Q: The target is a DUF3168 domain-containing protein from Pseudomonadota: MSAERSFHAALLAGLRAGLGAQVNAIVQGPSATAAAPYVELGELLAGDWSTKDAAGRELRSLVLIRDGSDVPDRAQALGDAAEAALSSLGPALGDWRLVSLVLIRRRLVRERPGWLVLLEHRARLLAG

The starting nanobody, numbered sequentially, is: EVQLVESGGGLVQAGGSLRLSCVASGIIDAIEYAAWYRQPPGNERDWVATILDDWVGSADSVKGRFTVSRDNAKNTLYLQMNSLEPEDTATYYCWDRYNAIWGQGTLVTVSS

Predicted structure:
Amino acid sequence: MSAERSFHAALLAGLRAGLGAQVNAIVQGPSATAAAPYVELGELLAGDWSTKDAAGRELRSLVLIRDGSDVPDRAQALGDAAEAALSSLGPALGDWRLVSLVLIRRRLVRERPGWLVLLEHRARLLAG
Amino acid sequence: EVQLVESGGGLVQAGGSLRLSCVASGIIDAIEYAAWYRQPPGNERDWVATILDDWVGSADSVKGRFTVSRDNAKNTLYLQMNSLEPEDTATYYCWDRYNAIWGQGTLVTVSS
Repeated sequence: MSAERSFHAALLAGLRAGLGAQVNAIVQGPSATAAAPYVELGELLAGDWSTKDAAGRELRSLVLIRDGSDVPDRAQALGDAAEAALSSLGPALGDWRLVSLVLIRRRLVRERPGWLVLLEHRARLLAG
Repeated sequence: EVQLVESGGGLVQAGGSLRLSCVASGIIDAIEYAAWYRQPPGNERDWVATILDDWVGSADSVKGRFTVSRDNAKNTLYLQMNSLEPEDTATYYCWDRYNAIWGQGTLVTVSS
């Protein structure tokens, strides 16, 4: 299984474990039908990060958390839970090892109605 | 206020080409973290291609045919679409992943 697929599966499983009881859905890509609060996985970008000794991939992931409340408190709490869930990923992801997972950016965005927390991470994986 | 306005859509024959533009206004970094999605009739929006800093990725269905690029001086994101197929018929949306803002969409129709 590719690094991308292995990481995506781990990300989805981690979010389900950490947030599944708190949200109505965890969807992959935009959804016209998901009811807030929900989590959306955005696109996953990949580049080469190989060393001389091992195949490697560098990934950029995006997680969106939408909540419908007038105040941002629940969206922020879900964002905290998502960060915690992601920090617990790995290190073994099938045939790949998660070497690092770094939060690049977290944003709170006002939507009308509701709030969005956007989390962007960079992951680095090596085969073996 | 940040707004994304797509243009360049239209009717084209299979095998043809189009270049879509997405002009961002209001925020200077809006197109640095931008993507193209498309919504075929009666379907959900599907990811097409993303440019992020020096990273470029695209969906397998368009790889080799579509190229995303940007011109920071014009605050514009482009999608060059070559070898178009009827299955590429959709409304194409620009999305700013940094601010979580969608454009209004531009319709591309590819005829047989």

A: All structures and binding changes here come from computation, not laboratory measurement.

Q: The binder's Y33 (CDR1) hydrogen-bonds to target R105, L52 (CDR2) rests on target L45 and R60, and Y98 (CDR3) lies against target R105 and R107, hydrogen-bonding to R107. Might the Y33W/L52F/Y98K mutant be expected to bind more poorly?

A: Yes, far poorer binding is expected. No reliable pose emerges, and no single change can be blamed.

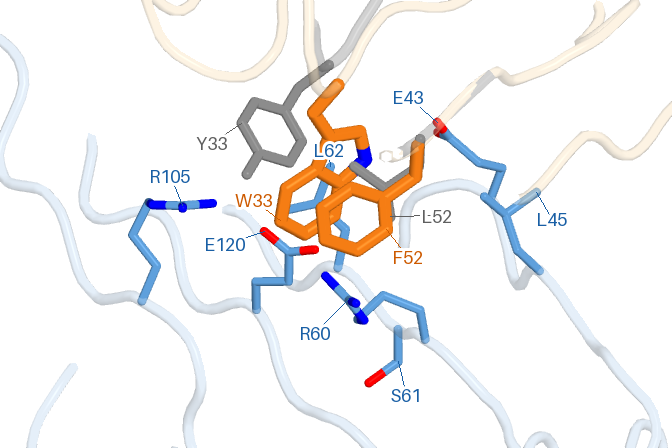
L52F and Y33W overlaid on the parent pose near target L45, R60 and R105, with old side chains gray, new ones orange and target residues blue. Only one of the repeated predictions is pictured each time, with dashes for its possible hydrogen bonds; the description keeps to bonds found in a majority of the models.

Q: Should Y98L alone, replacing that tyrosine beside target R105 and R107, go into affinity maturation?

A: Yes; it seems to boost predicted binding greatly, and the mutant becomes the parent sequence. L98 only grazes target V109, L116, L118 and their neighbours, while binder Y33 gains a hydrogen bond to R107 and W55 reaches target A46 and R122. The smaller side chain may let other residues settle better.

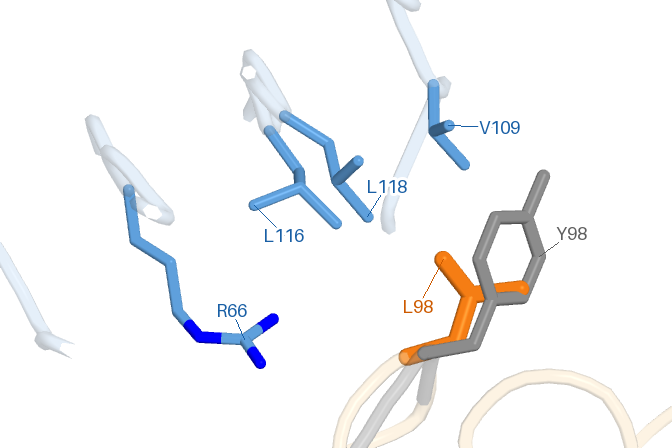
Y98L in the new pose, near target V109, L116 and L118.

Q: Y33 now contacts target L62, R107, L118 and E120, and L52 touches R60. CDR3's R97 pairs with target E43 and contacts L62, L64 and R66. How does binding shift with Y33N/L52T/R97A?

A: It shifts sharply downward in the prediction, with no dependable pose. Shrinking all three side chains probably removes too much contact surface.

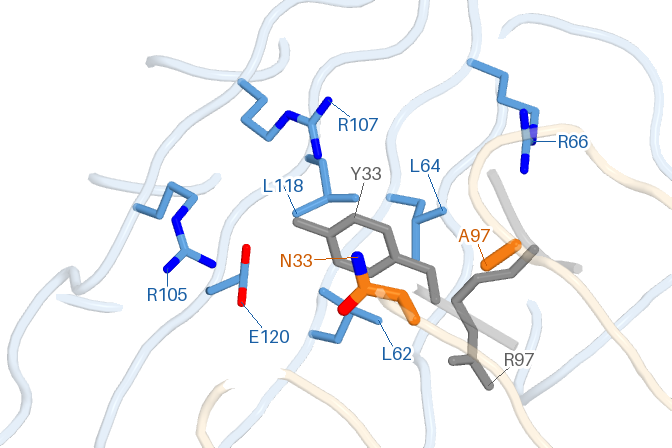
Y33N and R97A on the parent pose, near target L62, L64 and E120.

Q: Describe the change in predicted affinity from L52K alone, where leucine touches target R60.

A: It falls steeply, and the binding mode becomes uncertain. Lysine's positive charge is probably unwelcome beside R60 and the hydrophobic L45.

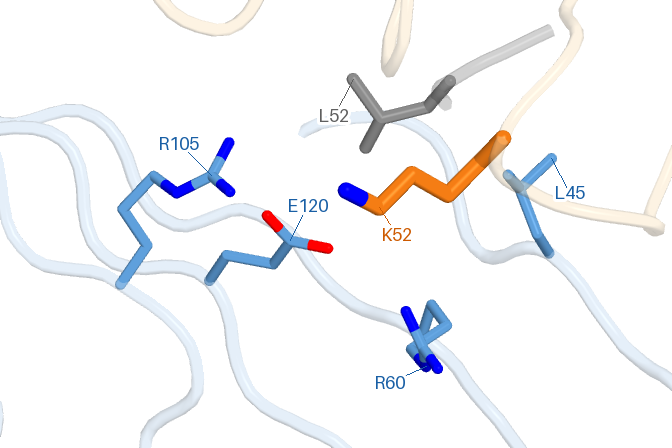
L52K near target L45 and R60.

Q: CDR2's G57 skims target L45, L98 grazes the V109 patch, and CDR3's A100 brushes R66. Might G57P/L98R/A100S bind more poorly?

A: Yes, much poorer binding is expected, without a credible pose. Proline may strain the backbone, or arginine may be repelled by the target's arginines.

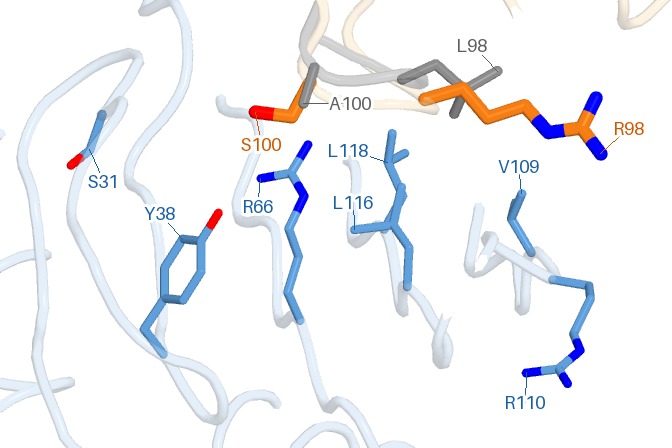
L98R and A100S near target R66, V109 and L116.

Q: In CDR2, L52 touches target R60, W55 spreads over L45, A46, E58 to R60 and R122, and V56 skims L45 and A46. Should L52M/W55Y/V56T go forward?

A: Yes; it seems to improve predicted binding, and becomes the parent sequence. M52 spans target L45, R60 and L62, Y55 keeps L45 and R60, and T56 skims L45. Binder R97 gains a salt bridge to E40, while D53 loses one to R60. Methionine's flexible reach may help, but the changes share the credit.

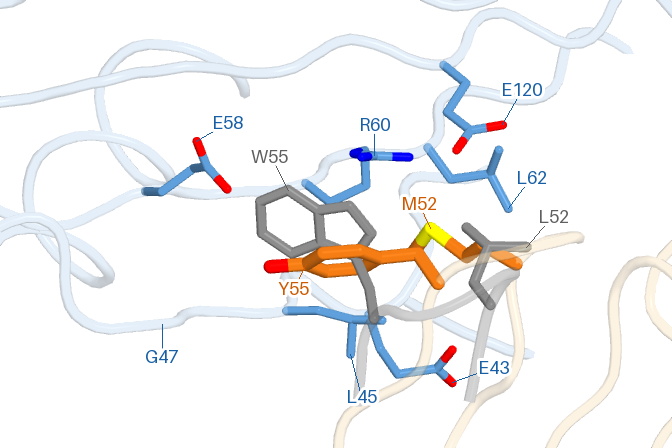
W55Y and L52M near target L45, R60 and L62.

Q: CDR1's D29 grazes target R107, Y55 covers L45 and R60, and R97 pairs with E40 and E43. How does binding shift with D29W/Y55S/R97E?

A: It hardly shifts in the prediction, so the parent sequence stays. W29 has no stable partner, and S55 makes only faint contact. E97 sits near the like-charged target E40 but forms a salt bridge with R66, so gains and losses may cancel.

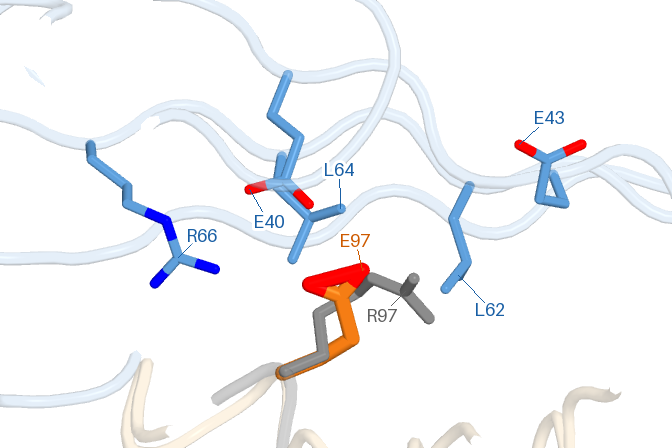
R97E near target E40, E43 and R66.

Q: Y33 rests on target L62 and L118 and hydrogen-bonds to R105 and E120. What does Y33F do to predicted affinity?

A: It falls. Phenylalanine keeps the leucine contacts but loses the hydrogen bonds, suggesting that the hydroxyl matters at this polar edge of a hydrophobic patch.

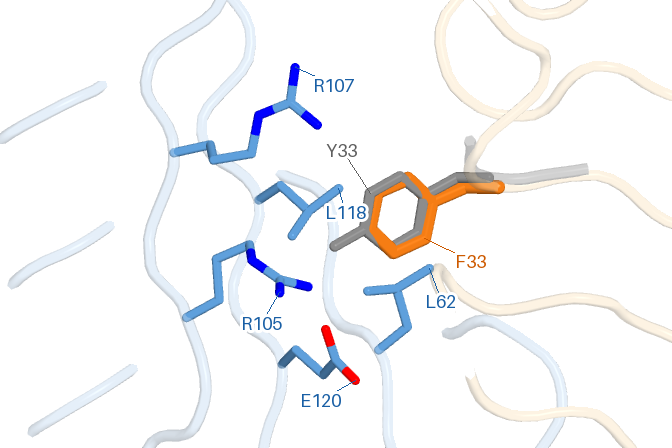
Y33F near target L62, R105, L118 and E120.

Q: D29 grazes target R107, CDR1's A35 brushes E43, and CDR2's T50 hydrogen-bonds to E43 and touches L45. Might D29Y/A35Y/T50L bind more poorly?

A: Yes, far poorer binding is expected, and the pose is unreliable. Larger side chains at 35 and 50 may crowd the target around E43.

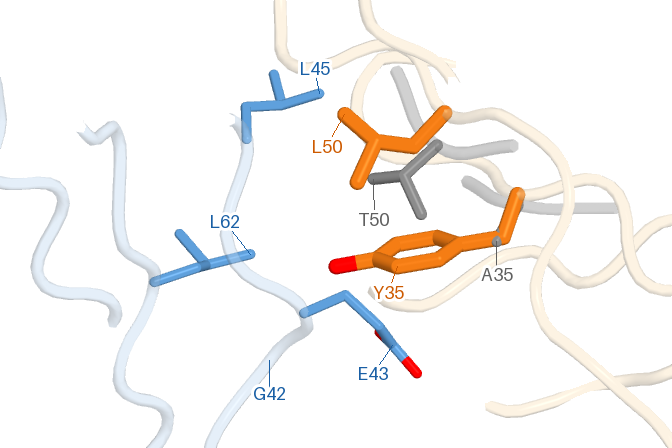
T50L and A35Y near target E43 and L45.

Q: CDR2's D53 now pairs with target R105, Y55 covers L45 and R60, and L98 has a backbone hydrogen bond with R66. Should D53A/Y55H/L98Y go forward?

A: It is optional; predicted binding seems unaffected, and the parent sequence stays. A53 loses the salt bridge and H55 keeps tyrosine's partners. Y98 hydrogen-bonds to target R107 and lies against V109 and L118, perhaps compensating. Tyrosine at 98 thus seems tolerable in this combination.

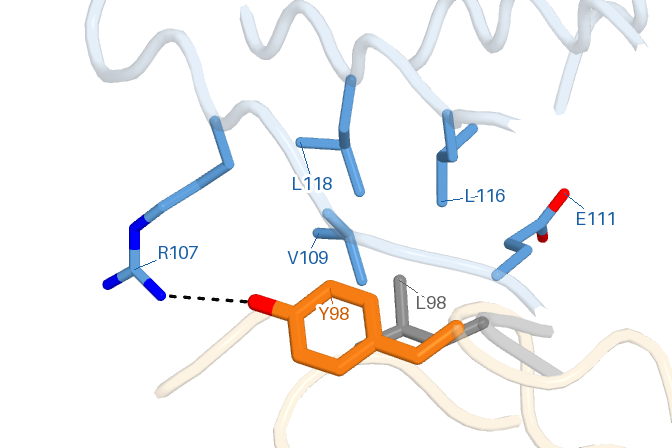
L98Y near target R107, V109 and L118.

Q: In CDR3, W95 rests on target P30, R97 pairs with E40 and E43, and L98 bonds with R66. How does binding shift with W95L/R97L/L98W?

A: It shifts far downward in the prediction, and the binder moves. L95 loses P30, L97 touches L62, and W98 leans on R105 and R107. Binder Y33 leaves target L62 and L118, which may explain part of the loss.

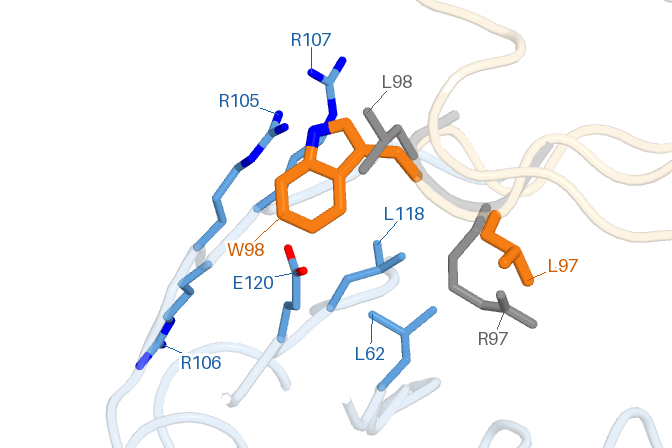
L98W and R97L in the new pose, near target L62, R105 and R107.

Q: Besides its salt bridges, R97 touches target L64 and has a backbone hydrogen bond with R66. Describe the change in predicted affinity from R97Y.

A: It rises, making this mutant the parent sequence. Y97 lies across target G42, L62 and L64 and keeps the R66 bond, while binder Y33 and M52 settle against E120. Covering this hydrophobic surface apparently outweighs losing the salt bridges and the hydrogen bonds from binder Y37 and T50 to E43.

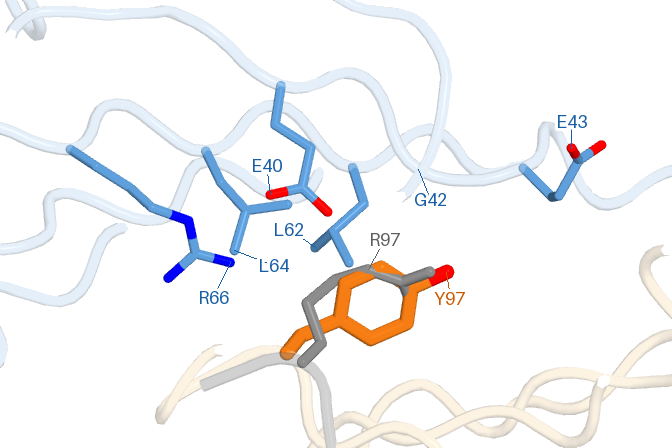
R97Y near target G42, L62, L64 and R66.

Q: D53 pairs with target R105, Y55 covers L45 and R60, and CDR3's N99 skims E111. Might D53V/Y55F/N99H bind more poorly?

A: No; predicted binding is similar, and the parent sequence stays. V53 just brushes R105, F55 keeps both partners, and H99 has no lasting contact. Neither the D53 salt bridge nor the Y55 hydroxyl seems essential.

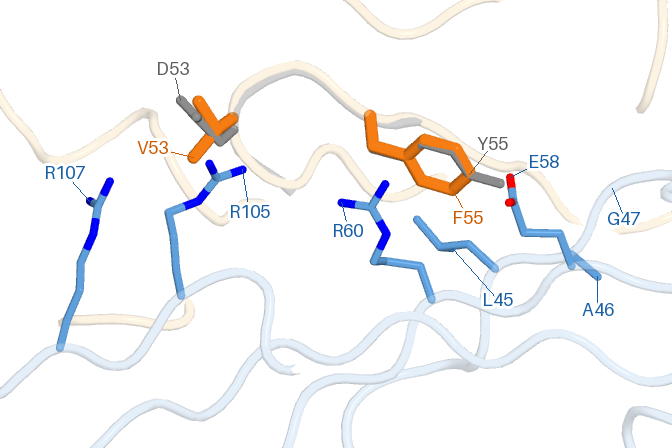
Y55F and D53V near target L45, R60 and R105.

Q: Y33 contacts target L62, R105, L118 and E120, T50 touches L45, and M52 spans L45, R60 to L62 and E120. Should Y33W/T50I/M52H go forward?

A: No; it seems to undermine predicted binding severely, leaving no trustworthy pose. Tryptophan lacks tyrosine's hydroxyl and histidine lacks methionine's flexibility, but their effects can't be separated from that of T50I.

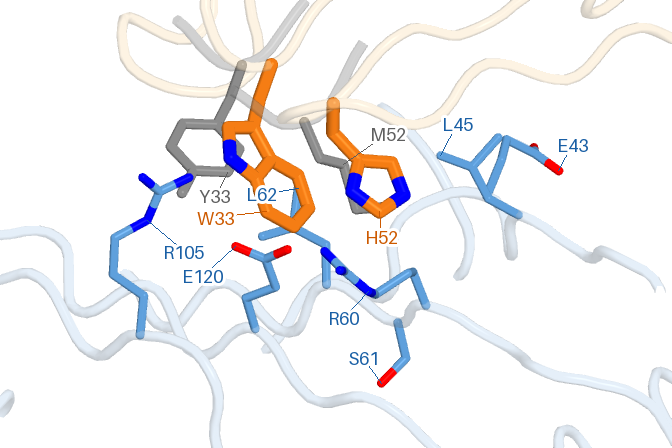
M52H and Y33W near target L45, L62 and E120.

Q: D29 now pairs with target R107, Y33 sits on L62 and L118, and Y97 covers G42, L62 and L64. How does binding shift with D29E/Y33A/Y97R?

A: It shifts steeply downward in the prediction, and the pose changes. E29 and A33 make no consistent contact, while R97 pairs with target E43 and E120. Since earlier parent sequences carry R97, losing Y33 is the likelier main cause.

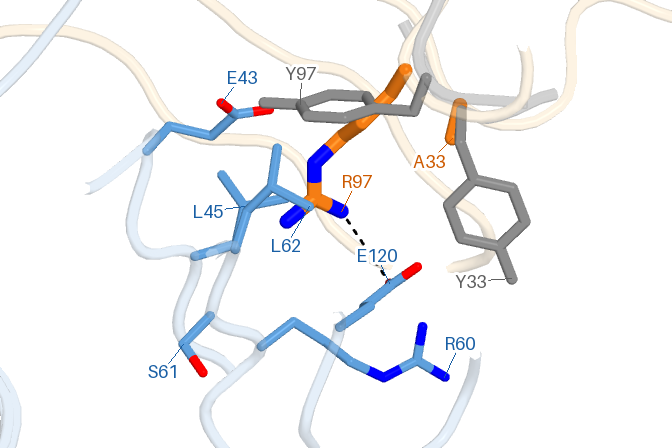
Y97R and Y33A in the new pose, near target E43, L62 and E120.

Q: L98 lightly touches target R66, R107, V109, E111, L116 and L118. What does L98W do to predicted affinity?

A: It falls, although W98 presses more closely on R107, V109 and L118. The contacts don't explain the loss; tryptophan may simply be too bulky.

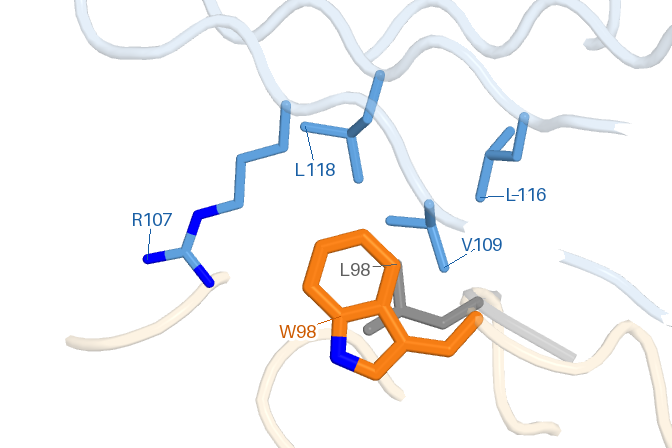
L98W near target R107, V109 and L118.

Q: Y33 hydrogen-bonds to target R105 and E120, T56 skims L45, and A100 brushes R66. Might Y33G/T56G/A100Q bind more poorly?

A: Yes, far poorer binding is expected, with no convincing pose. Stripping away Y33's ring and hydroxyl is the likeliest cause, though the other changes may contribute.

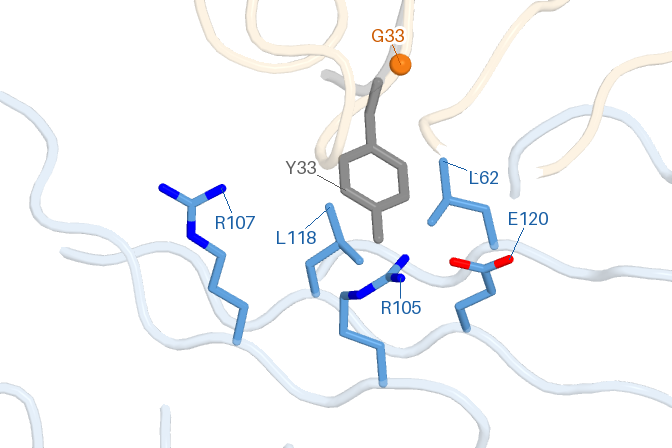
Y33G near target L62, R105, L118 and E120.

Q: Which design comes out best?

A: The one carrying L52M, W55Y, V56T, R97Y and Y98L, which has a confidently modelled interface and far better predicted binding than the start: EVQLVESGGGLVQAGGSLRLSCVASGIIDAIEYAAWYRQPPGNERDWVATIMDDYTGSADSVKGRFTVSRDNAKNTLYLQMNSLEPEDTATYYCWDYLNAIWGQGTLVTVSS

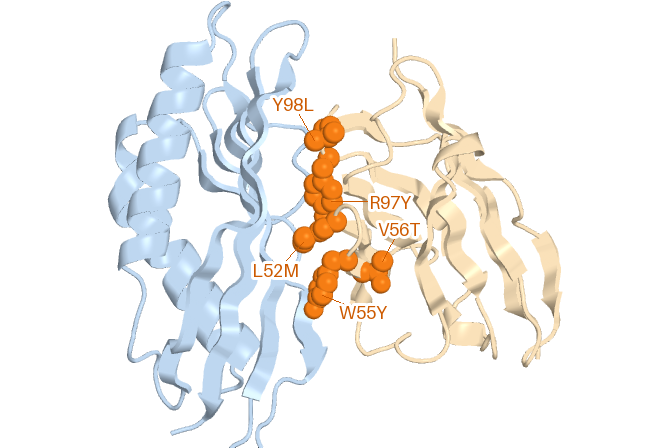
The final complex, with the target pale blue, the binder pale orange and changed side chains as orange spheres.

Q: What does this target want from a binder?

A: The predictions favor covering its exposed leucines, L45, L62, L64 and L118, with side chains that also suit the surrounding charges. Binder position 33 favors tyrosine, with its ring on L62 and L118 and its hydroxyl toward R105 and E120. Position 97 favors tyrosine over arginine, and 52 suits a flexible hydrophobic residue such as methionine. Leucine is favored at 98, although tyrosine passes in one combination.

In the final model, binder Y37, W95 and W102 surround target P30, W47 and T50 rest on L45, and D29 and E32 pair with R107. Positions 53 and 55 appear more forgiving.

The predictions argue against replacing Y33, putting lysine at 52 or putting tryptophan at 98. Positive charge at 98 and extra bulk at 35 or 50 also look unfavorable, though that evidence comes only from combined changes.